A leucine at the start of a short helix is the landmark of this site, with acidic side chains close by and a hydrophobic patch beside it. It belongs to the target, a DNA-binding helix-turn-helix protein from Corynebacterium, and the binder was a 63-residue helical minibinder. Nothing was measured in a lab: structures and outcomes alike were computed.

Target sequence: MLNIMGSRSRNDVGAFGKIVAEILNDARLNHNVSQLQLQESTGISQSQLSKQLRGIRAINLDELEAICATLSISVKEVLILAEAKLDATRKA

Starting binder: MDEEELARRADAFRRRVRDPEAQRRFERIVEYLRDYSSESSERVKLRILERLLDWFEKNYLPR

In silico complex, binder last:
Amino acid sequence: MLNIMGSRSRNDVGAFGKIVAEILNDARLNHNVSQLQLQESTGISQSQLSKQLRGIRAINLDELEAICATLSISVKEVLILAEAKLDATRKA
Amino acid sequence: MDEEELARRADAFRRRVRDPEAQRRFERIVEYLRDYSSESSERVKLRILERLLDWFEKNYLPR
Repeated sequence: MLNIMGSRSRNDVGAFGKIVAEILNDARLNHNVSQLQLQESTGISQSQLSKQLRGIRAINLDELEAICATLSISVKEVLILAEAKLDATRKA
Repeated sequence: MDEEELARRADAFRRRVRDPEAQRRFERIVEYLRDYSSESSERVKLRILERLLDWFEKNYLPR
């Protein structure tokens, strides 16, 4: 049975989630997208986006998909890259 | 695309994959999906999992 209900609070962002946030913010900056533009396209308030992209507040999967769509990047590829980065930090 | 079908597909992948690194990578990402899915819609969760399985099967299983 696949259990996909999350157990983390919105303010408990683990190492994986922080790396995801970093990748998203880097992509945002590389595409010259402001947090206000993200708010307009995703419906996530700029205040919440600021916390999420700094890795302070969790990003749920609906929010992740919306942010990735705005930045024209793939959720799958972000998660694959984040796992690789997490693995590198744990082997180092 | 229902939860039971994707779960069976994930189990089939686990049985077929031989590369221990692929097993570890897959399980870490699945754990993330569980941990960060609070208040996420079921359809989005399943879509992301399906796309991940597509990638892992293509990259780690024989044709």

That leucine, target L61, lay against the binder's helix 2, helix 3 and the loop between them. Helix 2 also covered target F16, V20, L79 and I80 and faced the charged E83, D87 and R90, while helix 3 ran from target D62 and E65 to K76 and I80. Each trial made several substitutions in the best binder so far, called the template.

Trial 1, R25F+E39K+L52W, was expected to hurt greatly. Binder R25 had formed a salt bridge with target E83 and a hydrogen bond to the I80 backbone, neither possible for a phenylalanine side chain. Tryptophan may also have crowded the space L52 filled against target K76, L79 and I80, whereas E39 had made little contact. The variant could not be placed reliably, so these remain inferences.

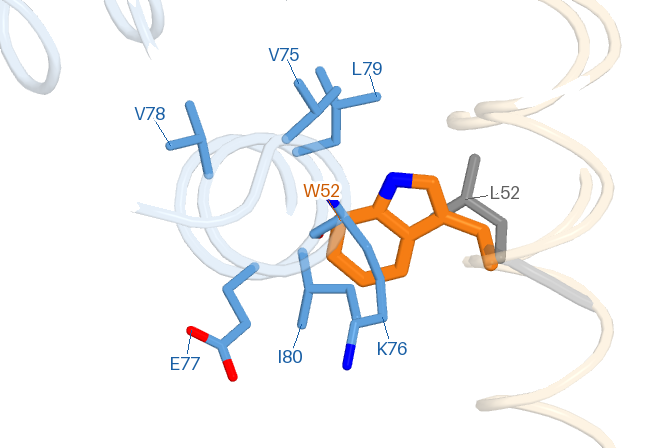
L52W near target K76, L79 and I80, overlaid on the template's pose, with the old side chain gray, the new one orange and target residues blue. Only one of the repeated predictions is pictured each time, with dashes for its possible hydrogen bonds; the text follows the consensus of the predictions, so the two can differ.

In trial 2, A7Q+Y32R+L52F, the modelled interface deteriorated sharply. Binder Y32 had covered target F16, V20 and L79, but arginine reached only F16, and a charge probably suits this hydrophobic patch poorly. F52 kept the leucine's partners, and Q7 gained a backbone hydrogen bond with target L2. Nearby, binder I29 lost target F16.

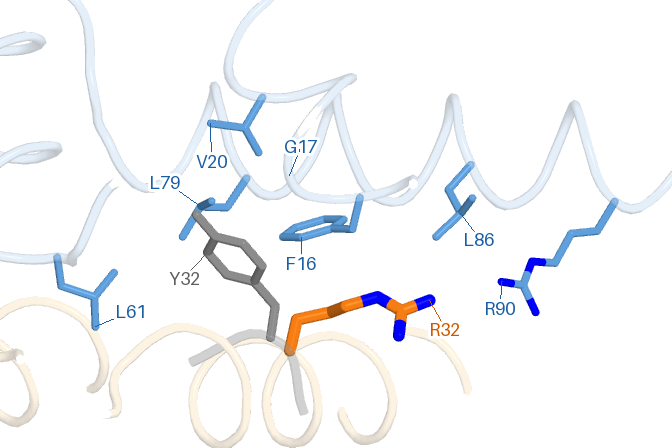
Y32R beside target F16, V20 and L79.

Trial 3, I29Y+S41K+E42M, was predicted to destabilize the complex severely. Binder I29 had sat among target F16, L79, I80 and E83, where tyrosine may be too bulky. Lysine removed the S41 hydroxyl that bonded to target D62, while E42 had been peripheral. No dependable binding mode emerged to separate these effects.

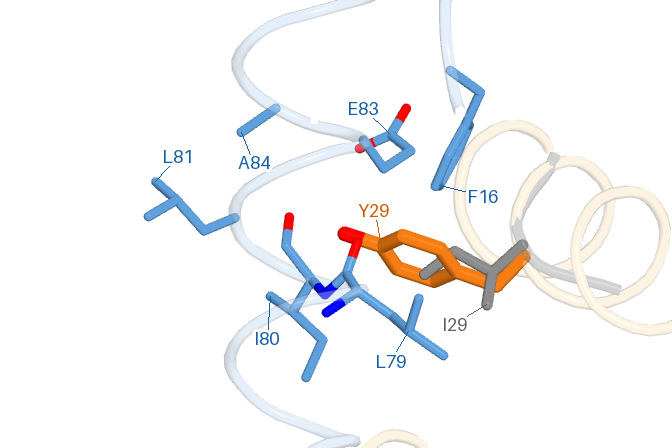
I29Y near target F16, L79, I80 and E83, overlaid on the template's pose.

Trial 4, R34Y+Y36H+L52E, gave what was expected to be a much weaker binder. H36 gave up the tyrosine's contact with target R8 but gained backbone hydrogen bonds with I59 and L61, and Y34 lost target N3. E52 stayed against target K76 and I80 but left L79. A carboxylate beside hydrophobic residues may have been costly, and helix 2 also lost its bonds to target I80 and D87.

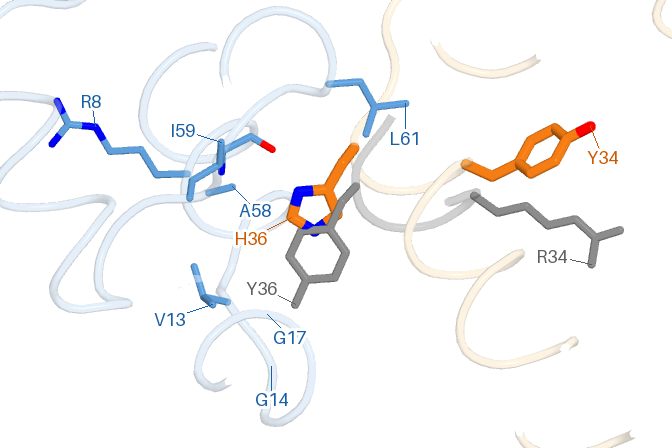
Y36H and R34Y with target R8, A58, I59 and L61.

With L33I+Y36Q+V44T in trial 5, the modelled interface improved. Binder residue 33 moved from target L61 to L79, and Q36 exchanged the tyrosine's partners, target R8 and A58, for L61 and a hydrogen bond to the I59 backbone. T44 kept valine's contacts with target L61, D62 and E65 and added a hydrogen bond to D62. Threonine has nearly valine's shape plus a hydroxyl, which plausibly suits a spot between hydrophobic and acidic neighbors. No substitution could be credited alone, and all three entered the template.

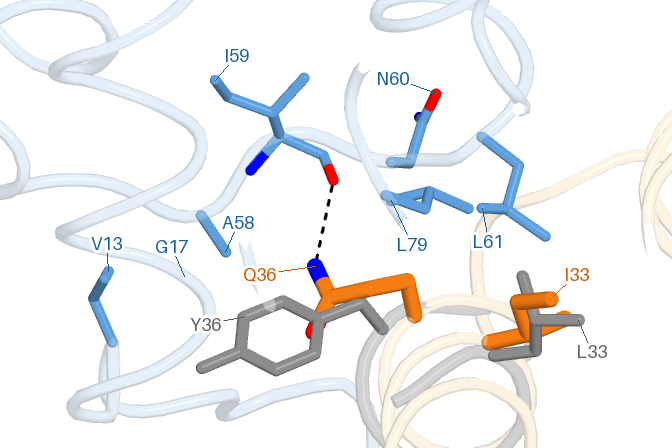
Y36Q and L33I with target I59, L61 and L79.

Trial 6, I29F+D35N+Q36F+L52W, was expected to hurt badly. Phenylalanine at binder position 36 could not reproduce glutamine's hydrogen bond to target I59, and the rings at 29 and 52 may have been too large beside target I80. D35 had no steady partner in this template. The model could not settle on a complex.

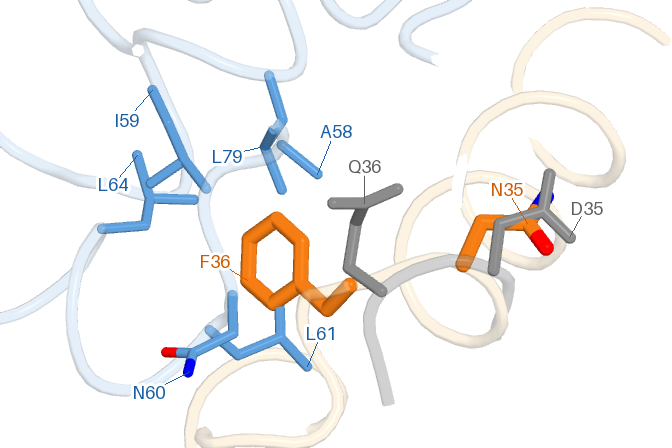
Q36F and D35N near target I59, N60 and L61, overlaid on the template's pose.

Trial 7, R28E+E39R+S41R+L52V, was predicted to stabilize the complex. Binder R28 had paired with target E83 and D87 but sat near the like-charged R90. E28 instead formed a salt bridge with R90 and lay against F16, E83 and L86, while binder R24 took up a salt bridge with E83. This rearrangement may have matched the charges better.

In the loop, R39 and R41 kept their backbone hydrogen bonds to target N60 and D62, with R41 resting against D62 in place of serine's side-chain bond. V52 met target K76, which L52 had only grazed in the template, and so did binder R51. Binder R25 lost its bond to target I80. All four substitutions were carried forward, their separate effects unknown.

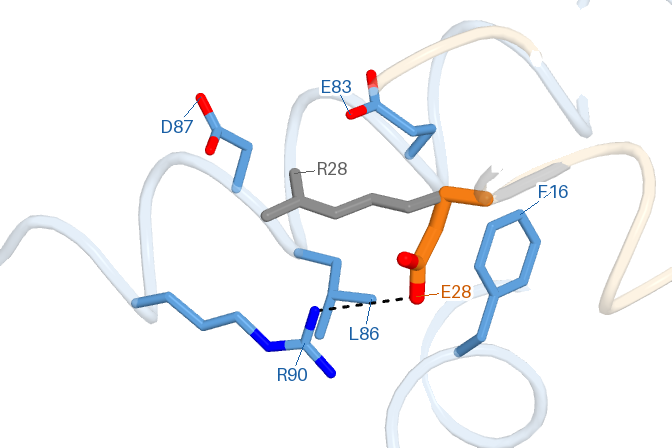
R28E among target F16, E83, L86, D87 and R90.

Trial 8, R25N+Y32M+V52Q, yielded a binder expected to be far weaker. Asparagine could not keep binder R25's salt bridge with target E83, and methionine lacked the broad ring that Y32 laid over target F16, V20 and L79. Glutamine replaced the small hydrophobic group against target K76. The resulting arrangement was too uncertain to interpret.

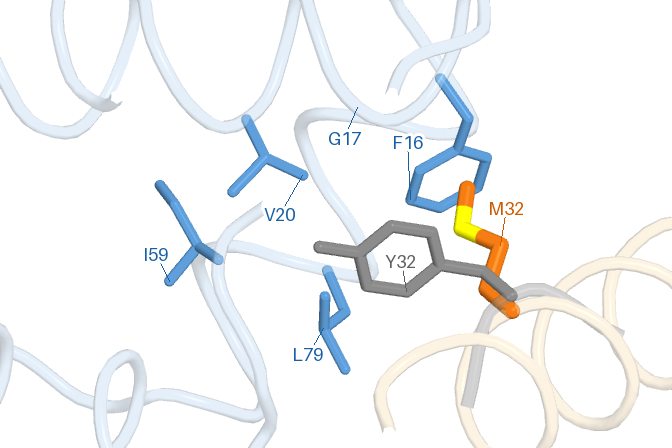
Y32M near target F16, V20 and L79, overlaid on the template's pose.

R25Y+E28R+I29M, trial 9, made the modelled interface deteriorate greatly. Y25 traded a salt bridge with target E83 for a hydrogen bond to D87. R28 paired with E83, but the bridge to target R90 disappeared, as did binder R24's bridge to E83, suggesting that the arginines competed. M29 lost target F16, and binder Y32 lost target V20.

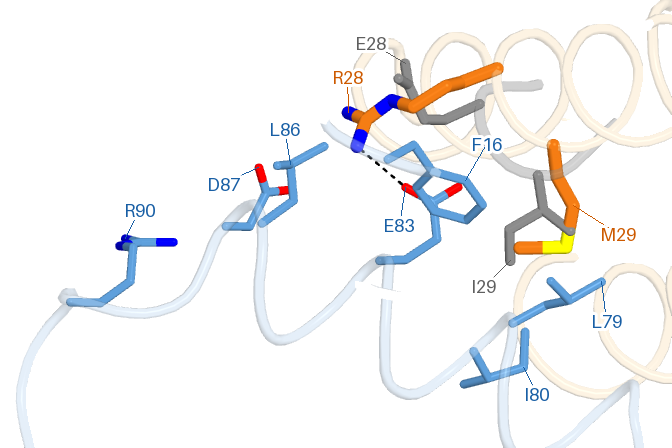
E28R and I29M with target F16, L79, E83 and R90.

Trial 10, Q36R+R39E+W55P, was predicted to be strongly destabilizing. Proline removed the binder tryptophan that covered target K76 and I80, and it may have disrupted helix 3. The other substitutions put a long, charged side chain beside target L61 and an acid near target D62. No trustworthy complex was obtained.

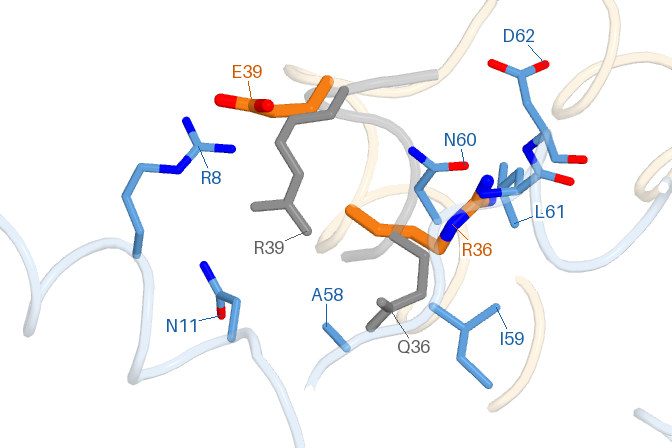
Q36R and R39E near target N60, L61 and D62, overlaid on the template's pose.

Trial 11, R24Y+Q36L+S40I+T44E, was expected to hurt a great deal. Tyrosine could not form binder R24's salt bridges with target E83 and D87. Isoleucine lacked the S40 hydroxyl that bonded to the target L61 backbone, and L36 made that neighborhood less polar still. E44 would probably be repelled by target D62 and E65, although the binder's position was left unresolved.

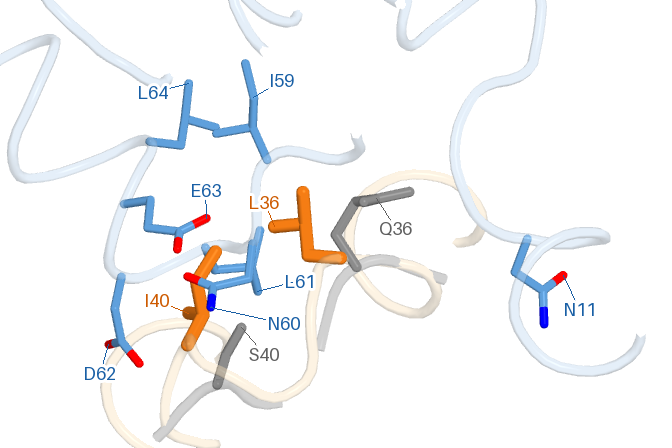
Q36L and S40I near target N60, L61 and D62, overlaid on the template's pose.

For trial 12, Y32V+Q36W+S40I, the expectation was a much weaker binder. Valine was probably too short to span target F16, V20 and L79 as binder Y32 had. W36 and I40 added bulk beside target L61 and removed serine's hydrogen bond to its backbone. The model offered no reliable structure to test this reading.

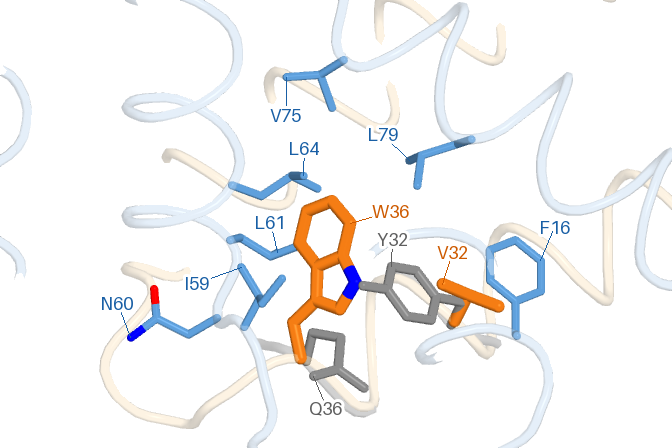
Y32V and Q36W near target F16, L61 and L79, overlaid on the template's pose.

Trial 13, Y32E+D35S+K45E+R51E, was predicted to destabilize the complex heavily. It introduced acids where binder Y32 had covered the hydrophobic patch, K45 had touched target L61 and R51 had touched target K76. D35 had no steady contact to lose. The variant had no clear placement, but added negative charge plausibly fits this largely hydrophobic and acidic site poorly.

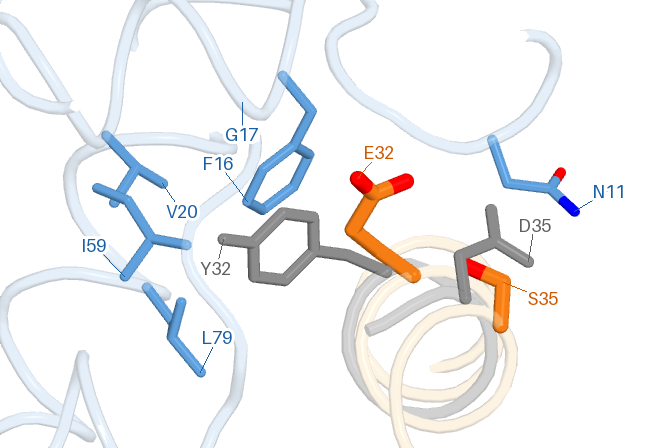
Y32E and D35S near target F16, V20 and L79, overlaid on the template's pose.

Under Y32V+R39T+R41K+I48L, trial 14, the modelled interface deteriorated drastically. Binder residues 39 and 41 had hydrogen-bonded through their backbones, which threonine and lysine could in principle still do. Leucine reshaped the side chain that met target L61 and V75. Losing the Y32 ring is a plausible cause, but the complex was too poorly defined to tell.

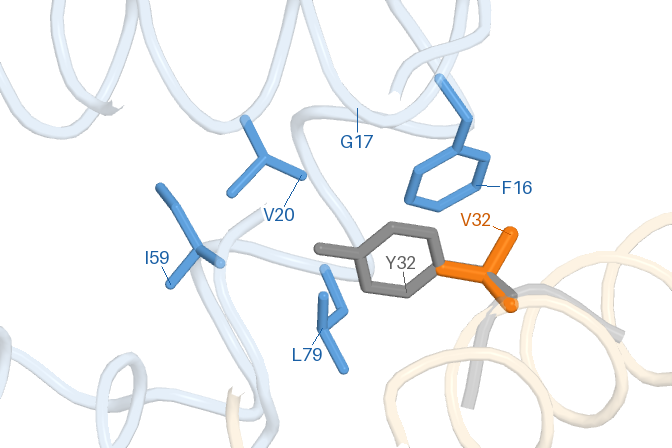
Y32V near target F16, V20 and L79, overlaid on the template's pose.

Trial 15, E28Q+Y32H+R41K+R47L, was expected to hurt considerably. Q28 reduced the salt bridge with target R90 to a hydrogen bond and left F16, E83 and L86. H32 touched target F16 but not V20 or L79, suggesting that a smaller, more polar ring was insufficient. L47 lost the salt bridge with target E65, whereas K41 preserved arginine's contacts with target D62.

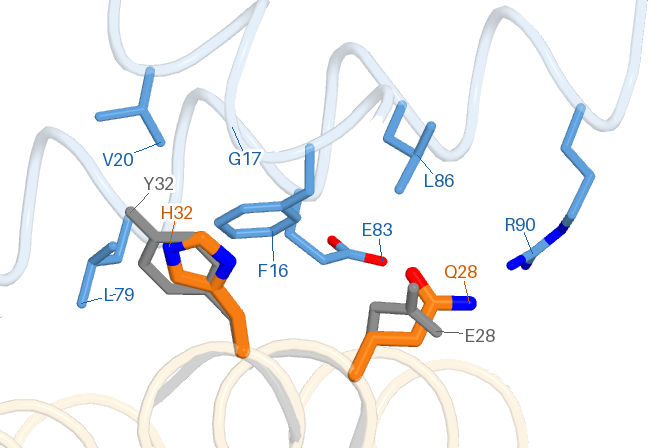
E28Q and Y32H with target F16, V20, L79 and R90.

Trial 16, R24K+Q36A+R39E, produced a binder expected to be markedly weaker. Although still positive, K24 lost both target E83 and D87 and sat near the like-charged R90, so arginine's reach and forked tip may matter. A36 still touched target L61 and bonded to it through the backbone. E39 lost the backbone bond to target N60 and only brushed D62.

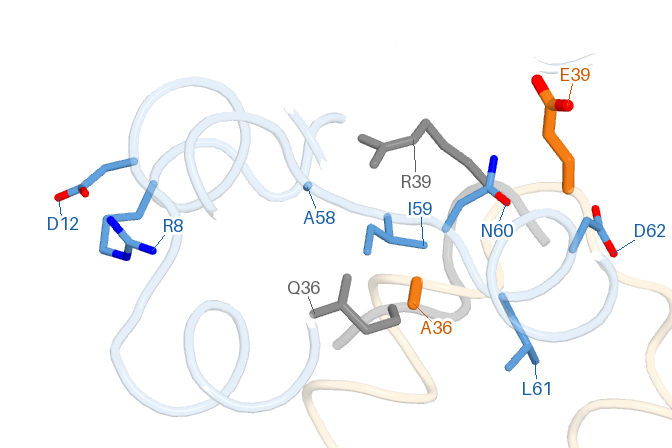
Q36A and R39E with target N60, L61 and D62.

Trial 17, R25H+E28K+Q36H+S40Y, was predicted to destabilize the complex greatly. The binder shifted on the target: H25 and K28 left target E83 for E77, while H36 and Y40 left target L61, the former grazing N30 and the latter meeting K85. Binder R24 lost its salt bridges too. These new contacts probably reflected displacement more than a good local fit.

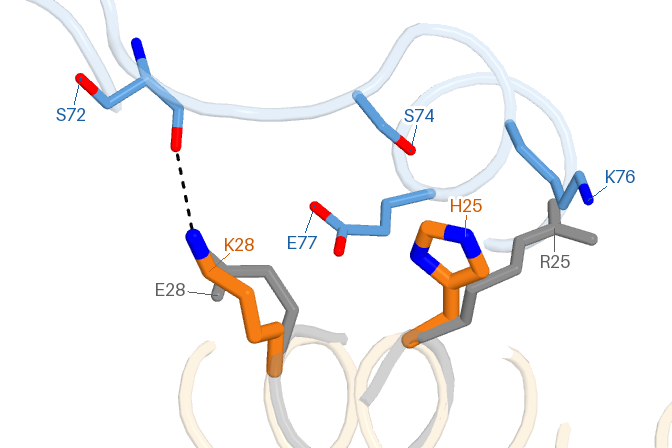
E28K and R25H near target S72 and E77, with the old binder overlaid on the new pose.

In trial 18, S40F+V52Q+W55Y, the modelled interface deteriorated severely. Phenylalanine replaced the small binder serine that bonded to the target L61 backbone. Q52 and Y55 put more polar groups where valine had met target K76 and tryptophan had covered K76 and I80. Without a credible bound structure, their shares of the loss stayed unknown.

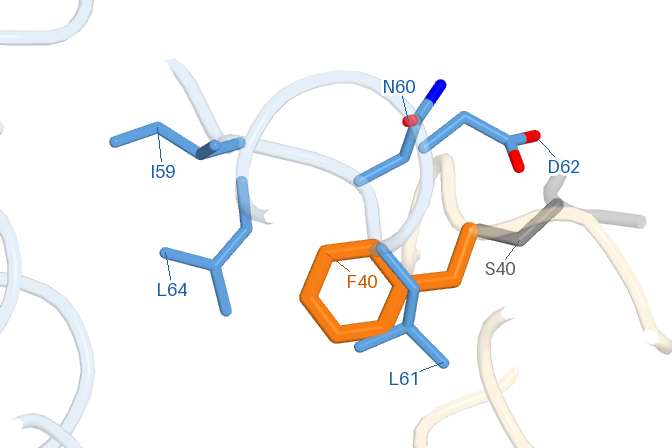
S40F near target N60, L61 and D62, overlaid on the template's pose.

The best design was the template from trial 7, carrying R28E+L33I+Y36Q+E39R+S41R+V44T+L52V. Its modelled interface was confident, and it was expected to be a much stronger binder than the start.

Final binder: MDEEELARRADAFRRRVRDPEAQRRFEEIVEYIRDQSSRSRERTKLRILERVLDWFEKNYLPR

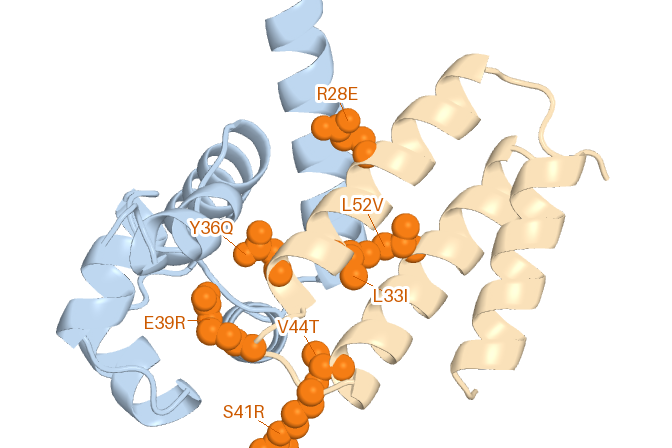
The whole final complex, with the target pale blue, the binder pale orange and side chains that differ from the start as orange spheres.

The predictions favor a binder that covers the target's hydrophobic surface closely, though substitutions always came in groups and each preference is an inference. Target F16, V20, L79 and I80 were best served by tyrosine at binder position 32 and isoleucines at 29 and 33. Along helix 3, I48 met target L61 and V75, and a small V52 beside W55 covered the region of target K76 and I80.

Around target L61 and D62, the predictions favor modest polar side chains, namely Q36, S40 and T44, with the backbones of binder residues 39 and 41 bonding to the target. At the edges they favor matched charges: binder R24 and R25 for target E83, R24 also for D87, E28 for R90, and R47 for E65. The changes to avoid, all seen only in variants predicted to be much weaker, are replacing Y32 or those arginines, putting rings at 29 or 52, adding bulk at 40, and introducing acids beside target D62 and E65.